Designing a minibinder against a Polarella glacialis MYC/MYB N-terminal domain protein

The target is a transcription factor MYC/MYB N-terminal domain-containing protein from Polarella glacialis, possibly a single domain of it. The binder has 93 residues.

Target sequence: MAQADVEQACKESGACYAVYWGFDEAAKVLKPMAHFNPAERIAAVKAKTGKDDLFTTESYKFTMKPGEGSVGRTYASGEPSFFQDVDALPQDSFLRKDIAKQFGIVSIAMKPFGKGVLEVGSAVKWDVCDWASSQC

Starting binder: QYIRMDFTNFPGPRSAVERDLRRRFRDEGIRVRDLRARRYDDRVFVEFSMPYPRNPSRRERRAVRDQQRRAARVVKDIAREFDRRERRRRRRR

The predicted pose of the binder on its target:
Amino acid sequence: MAQADVEQACKESGACYAVYWGFDEAAKVLKPMAHFNPAERIAAVKAKTGKDDLFTTESYKFTMKPGEGSVGRTYASGEPSFFQDVDALPQDSFLRKDIAKQFGIVSIAMKPFGKGVLEVGSAVKWDVCDWASSQC
Amino acid sequence: QYIRMDFTNFPGPRSAVERDLRRRFRDEGIRVRDLRARRYDDRVFVEFSMPYPRNPSRRERRAVRDQQRRAARVVKDIAREFDRRERRRRRRR
């Protein structure tokens, strides 16, 4: 289970969240299997929306085939990816576009990890992706 | 090894953005692979891959970070250049 890994990724990157997308061998898809939000992120979203929903919890409604979406392409390529402004991506390239906009997620970085993909994201636009380049 | 990077918010023509960016990366000595500019709606986005070493040392990680920062600066400068051209074109004198 990757709970410690999502917490560490979030802390190292300065992101407002992290998600681990594990590969489900039976279903042949990537799906969220662990996530982390700093307490200040949870409070900020609750204050703005009045609800407990988060970009991370809403991400559990998604699965990605290899090559599908940003997560699936990162998995299939085996290389880290950095998306500076996900709102600019086509819908079919970034399947979570609507919820990213709803929760104010701007930049996302991903890298292969274990049998899946480790993701971090930010509500502030990042110019670079130090986190993705610091680990293989 | 390589990392894919995606940048957006270029208002100019796709081909001009790609050409100017490719030329500037070459002139700056910034090594990139598979650089493409694509138009989506009224924006142009650019993606490319940059090298990094397998199992990098602390010094190597710092060097990779510096190269990524240089690339991001070039991207931002080109975007500003096209923003200025577009703003000037829209203003009538």

The site comprises the target strand S81–F83, the flanking residues E79, P80, Q84 and D85, the nearby A88–P90 and K97, and the C-terminal stretch from K125 to Q135. All structures and binding effects described here are computed, and none has been measured. Each round changes the incumbent, the best binder so far, and is compared with it.

Round 1. Q: Binder V75, in helix 2, has no lasting contact with the target. What does V75→I do? A: Predicted binding is about the same, and the incumbent stays. Isoleucine does not engage the target either. A hydrogen bond appears from binder Q68 to the target's C129 backbone, without evident benefit.

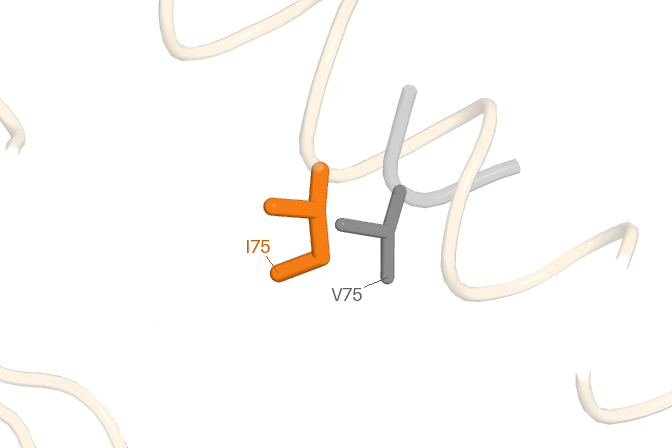
V75→I, with no target residue near enough to draw; close-ups show the old side chain in gray, the new in orange and target residues in blue. Dashes in these pictures mark polar contacts in a single prediction; the text counts only contacts that most of the models share.

Round 2. Q: Binder Q1 begins strand 1 and has no stable hold on the target. How does Q1→G fare? A: The change is computed to be neutral and is not kept. Glycine is equally detached, so there was probably little to lose.

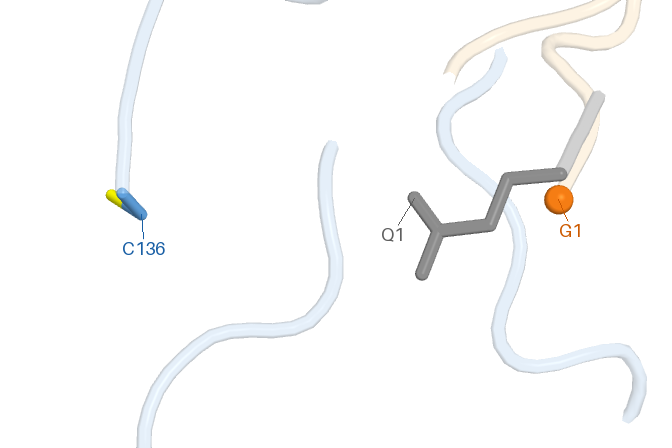
Q1→G, with target C136.

Round 3. Q: Binder R4, in strand 1, forms backbone hydrogen bonds with target P80 and F82. What follows from R4→N? A: Predicted binding holds level, so the incumbent remains. Asparagine keeps the pairing and rests against target S81. Because these bonds use main-chain atoms, they can survive a change of side chain.

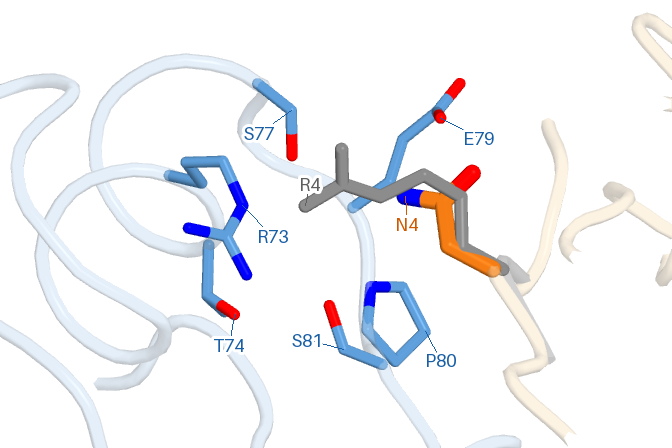
R4→N, near target E79, P80 and S81.

Round 4. Q: Binder R69, in helix 2, lies against target V128. Does R69→K matter? A: It makes no real difference to predicted binding and is set aside. Lysine also meets V128, probably because both side chains offer a long aliphatic stem.

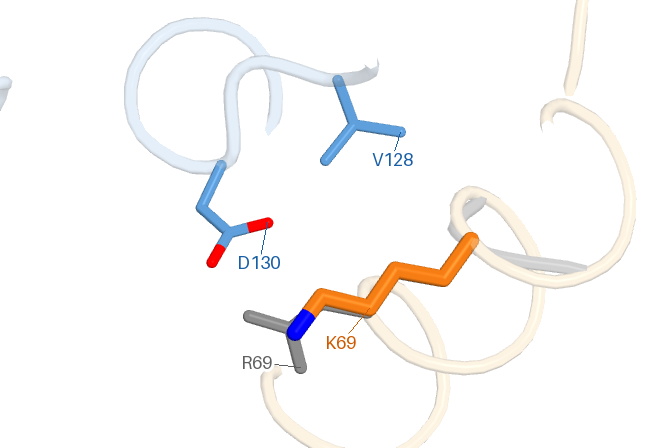
R69→K, with target V128 and D130.

Round 5. Q: In binder strand 1, Y2 grazes target E79 and P80, and R4 pairs with target P80 and F82. Binder R61, in helix 2, is unengaged. What comes of Y2→L, R4→L and R61→Q? A: The trio is predicted to bind far worse and is dropped. The binder can no longer be placed reliably, leaving no contacts to interpret and no way to single out a cause.

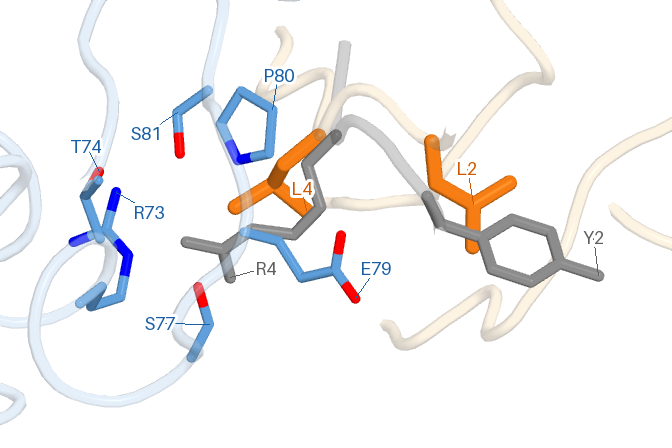
R4→L and Y2→L, near target E79, P80 and S81.

Round 6. Q: Binder R4 pairs with the target strand, R61 is free, and K76 in helix 2 forms a salt bridge with target D127. What about R4→Y, R61→N and K76→Y? A: Together they leave predicted binding much as it was, and none is kept. Y4 retains the pairing and leans on target S81 and F83, N61 brushes target S133, and Y76 loses the bridge. Gains and losses may cancel.

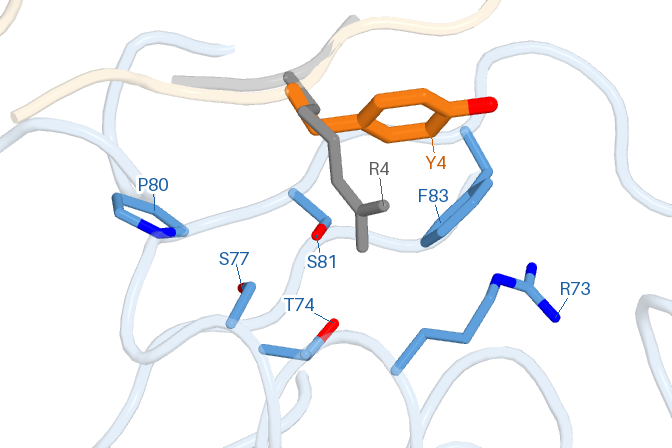
R4→Y, near target P80, S81 and F83.

Round 7. Q: Binder D6, in strand 1, pairs by its backbone with target F82 and Q84 and sits against F83. What does D6→V bring? A: It is predicted to strengthen binding greatly and becomes the incumbent. Valine keeps the same contacts, while binder R4 settles against target S81. A small nonpolar group probably suits the phenyl ring of F83 better than a carboxylate does, and valine's branched shape favors strands.

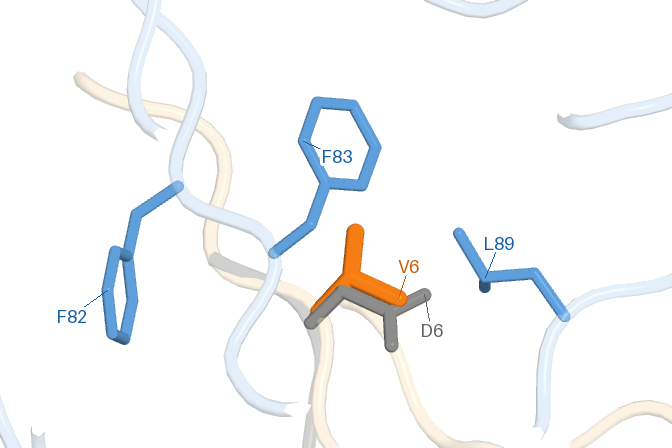
D6→V, with target F82, F83 and L89.

Round 8. Q: Binder Y40, in strand 2, covers target L89 and P90. How does Y40→M compare? A: The variant is predicted to bind worse and is discarded. Methionine reaches P90 but loses L89, suggesting that a flat ring spans this patch better than a flexible chain.

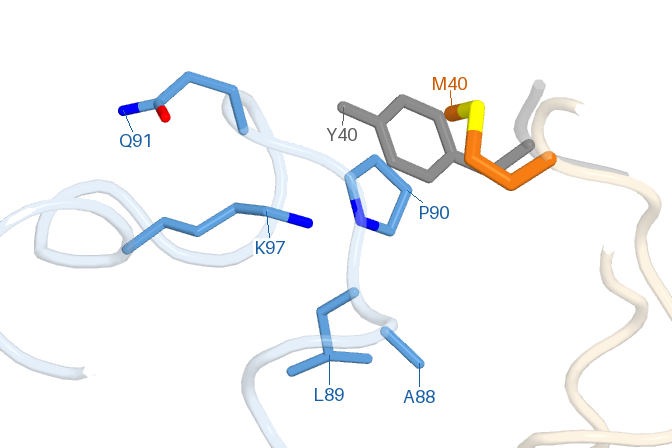
Y40→M, near target L89, P90 and K97.

Round 9. Q: Binder Y40 and F45, the latter in strand 3, both contact target L89 and P90. Binder R65, in helix 2, forms a salt bridge with target D130. What results from Y40→H, F45→Y and R65→Q? A: The set is computed to be favorable and gives the new incumbent. Both rings keep their contacts, H40 adds a hydrogen bond to target K97, and Q65 stays against D130 without the bridge. Binder N55 also bonds to target Q135. The added polar contacts may help, but no change is isolated.

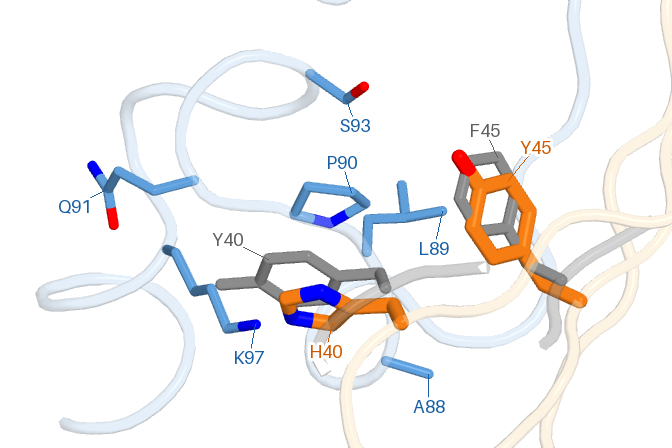
Y40→H and F45→Y, near target L89, P90 and K97.

Round 10. Q: Binder Q1 now skims target E79, and R4 pairs with target P80 and F82 while touching S81. Binder R43, in strand 3, currently has no persistent contact. What do Q1→M, R4→V and R43→N do? A: This binder is predicted to bind better, and all three changes carry forward. V4 keeps the contacts of R4, while M1 and N43 stay unengaged. Binder A72 meets target D127, and the bond between binder H40 and target K97 disappears. These contacts do not readily explain the gain.

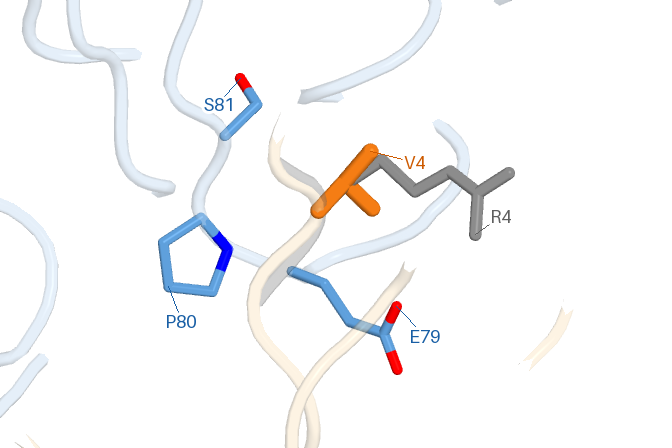
R4→V, with target E79, P80 and S81.

Round 11. Q: Binder V4 pairs with the target strand, F7 at the end of strand 1 touches target F82 and Q84, and H40 covers target L89 and P90. How do V4→E, F7→H and H40→N fare? A: They are predicted to weaken binding, so the incumbent stands. E4 keeps its pairing. H7 hydrogen-bonds to Q84 but leaves F82, and N40 bonds to the backbone of target A88 and L89 but rests only against P90. The new bonds may not repay the lost ring contacts, though the changes cannot be separated.

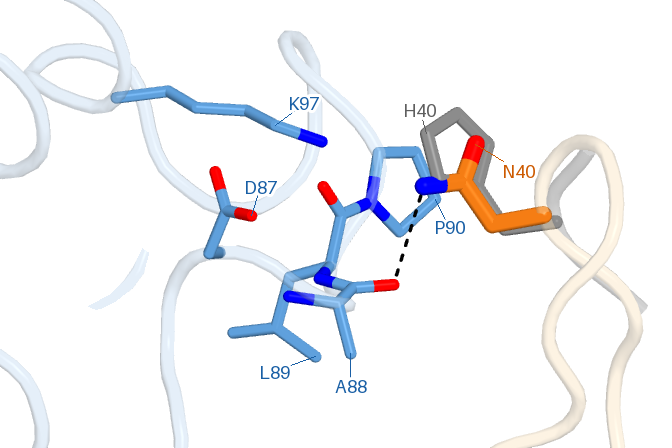
H40→N, near target A88, L89 and P90.

Round 12. Q: Binder L21, in helix 1, lies away from the interface. What is the effect of L21→A? A: It is computed to be favorable and is adopted. Alanine makes no target contact, yet strand 1 slides by two residues along the target strand. Binder Y2 takes over the pairing with target P80 and F82, and V4 moves to F82 and Q84. Binder M1 now engages target E79 and P80, while binder I3 leaves P80 and A132. Altered packing within the binder may permit this new register, but the contacts do not show how.

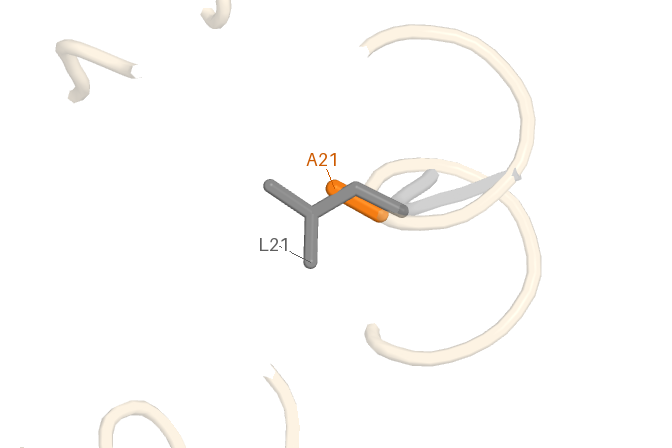
L21→A, with no target residue near enough to draw.

Round 13. Q: Binder V6 now bonds through its backbone to target Q84 and nestles against D85 and A88. What happens with V6→L? A: Predicted binding weakens sharply, and valine stays. Leucine keeps the same partners, although binder N43 loses target A88 and binder A72 loses target D127. The longer side chain may fit poorly or favor the strand less; the contacts alone do not account for so large a drop.

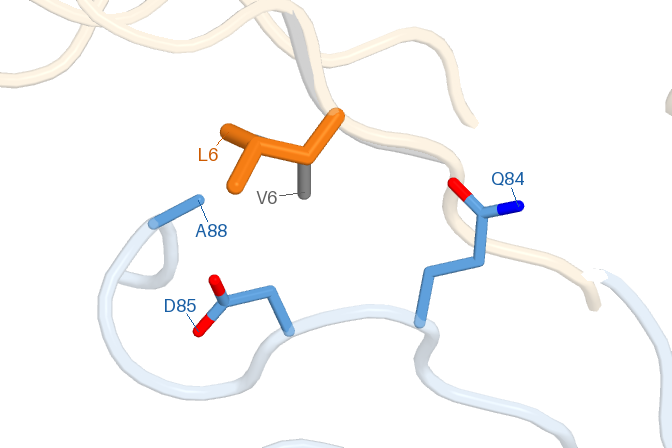
V6→L, with target Q84, D85 and A88.

Round 14. Q: Binder R61 now lies along target S133, S134 and Q135, hydrogen-bonding to the last. What does R61→N do on its own? A: It is computed to be neutral, leaving the incumbent in place. Asparagine keeps S133 and S134 but gives up Q135, while binder V64 reaches S133. The bond to the target's tail appears dispensable.

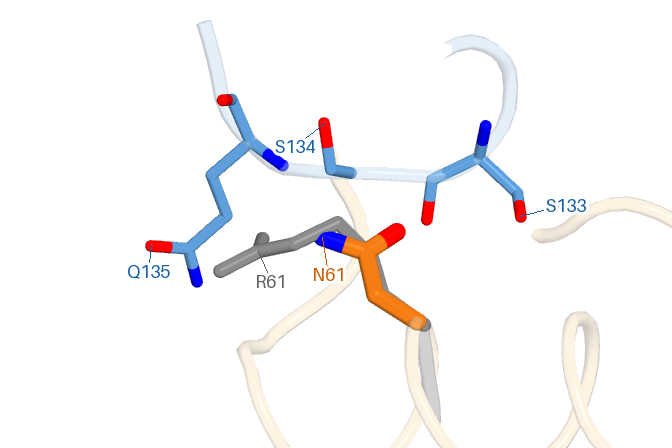
R61→N, with target S133, S134 and Q135.

Round 15. Q: Binder V4 pairs with target F82 and Q84 and sits against F83. How does V4→I compare? A: It is predicted to bind much worse and is rejected. Strand 1 returns to its earlier register, with I4 pairing with target P80 and F82, and binder M1 and Y2 losing their hold on P80. The extra carbon may be hard to accommodate beside F83.

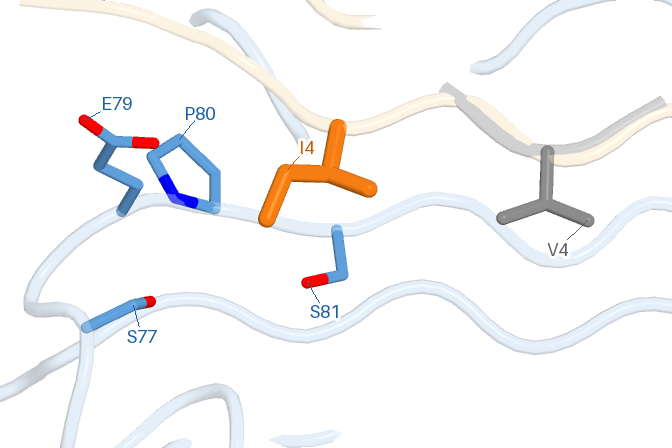
V4→I, with the old binder overlaid on the new pose, near target E79, P80 and S81.

Round 16. Q: Binder M1 bonds through its backbone to target E79 and rests on P80. What follows from M1→S? A: The change is computed to be strongly unfavorable and is not kept. Serine detaches, binder Y2 loses its pairing, and the earlier register returns. Methionine's nonpolar contact with P80 probably anchors the newer register. That would explain why glycine was harmless in round 2, when this position was unengaged.

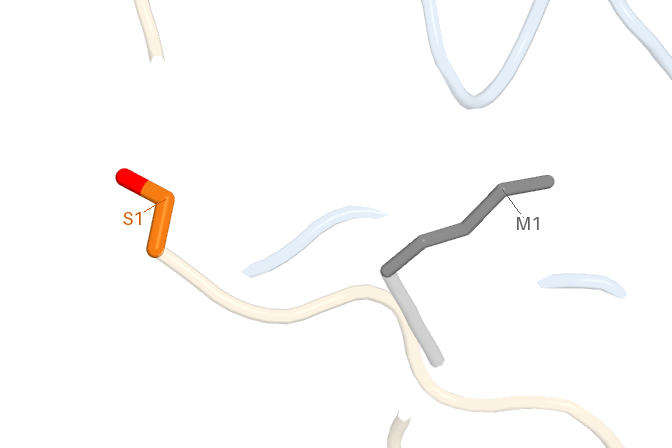
M1→S, with the old binder overlaid on the new pose and no target residue near enough to draw.

Round 17. Q: Binder M1 holds target E79 and P80, and Y2 pairs with target P80 and F82 while touching S81 and F83. Binder A72, in helix 2, meets target D127. What comes of M1→W, Y2→N and A72→K? A: They are predicted to weaken binding severely, and the incumbent is retained. No trustworthy arrangement of the complex emerges. Disturbing the start of strand 1 is a plausible cause, but the lysine could also contribute.

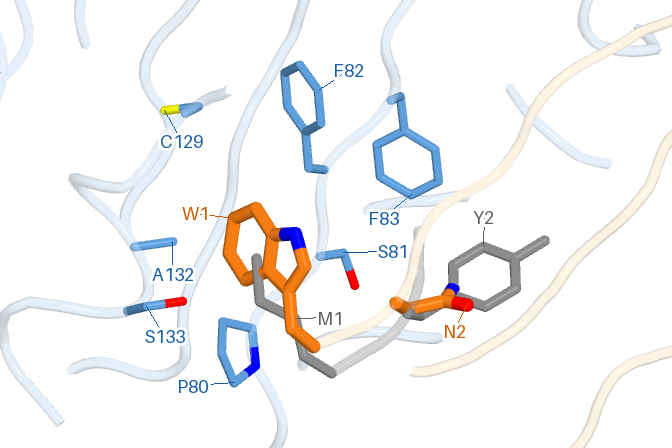
M1→W and Y2→N, near target P80, S81, F82 and F83.

Round 18. Q: Binder V6 sits against target D85 and A88, loop residue Y52 contacts target E79, P80 and S133, and A72 meets target D127. What do V6→G, Y52→K and A72→I do? A: The combination is predicted to bind worse and is left behind. G6 only grazes target D85, A88 and K125, K52 merely brushes target Q135, and I72 turns to target F82 and V128. Losing the valine and tyrosine contacts may outweigh what isoleucine adds, though no change is tested alone.

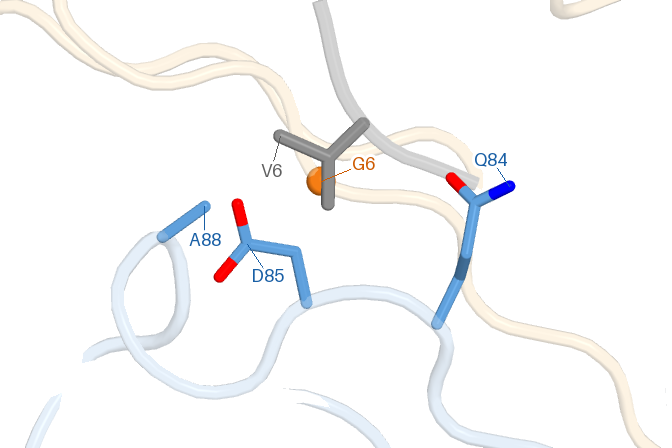
V6→G, with target Q84, D85 and A88.

The best design is the incumbent from round 12, carrying Q1→M, R4→V, D6→V, L21→A, Y40→H, R43→N, F45→Y and R65→Q. It is predicted to bind far better than the start, with a confidently modelled interface.

Final binder: MYIVMVFTNFPGPRSAVERDARRRFRDEGIRVRDLRARRHDDNVYVEFSMPYPRNPSRRERRAVQDQQRRAARVVKDIAREFDRRERRRRRRR

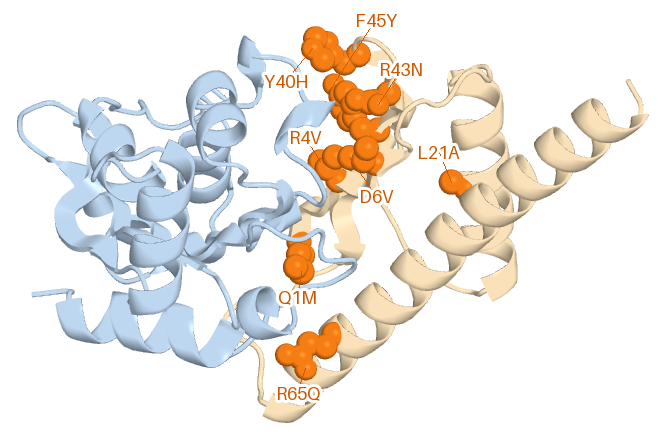
The whole final complex, with the target in pale blue, the binder in pale orange and side chains that differ from the start as orange spheres.

The predictions favor a binder whose first strand pairs with target P80, F82 and Q84 through binder positions 2, 4 and 6. In that register they favor methionine at 1 against target P80, and compact valines at 4, beside target F83, and at 6, beside target D85 and A88. Alanine at binder position 21 accompanies this register from a distance. Tyrosine at binder position 2 also appears worth keeping, although it is only ever replaced alongside other changes.

Around the strand, the predictions favor rings at binder positions 40 and 45 over target L89 and P90, with weaker support for tyrosine at 52 near target P80. Binder helix 2 meets target D127, V128, D130 and S133 through Q65, Q68, R69, A72 and K76, and appears more tolerant where tested, as at 61 and 69. The substitutions to avoid are serine at 1, isoleucine at 4, leucine at 6 and methionine at 40, each predicted to weaken binding on its own.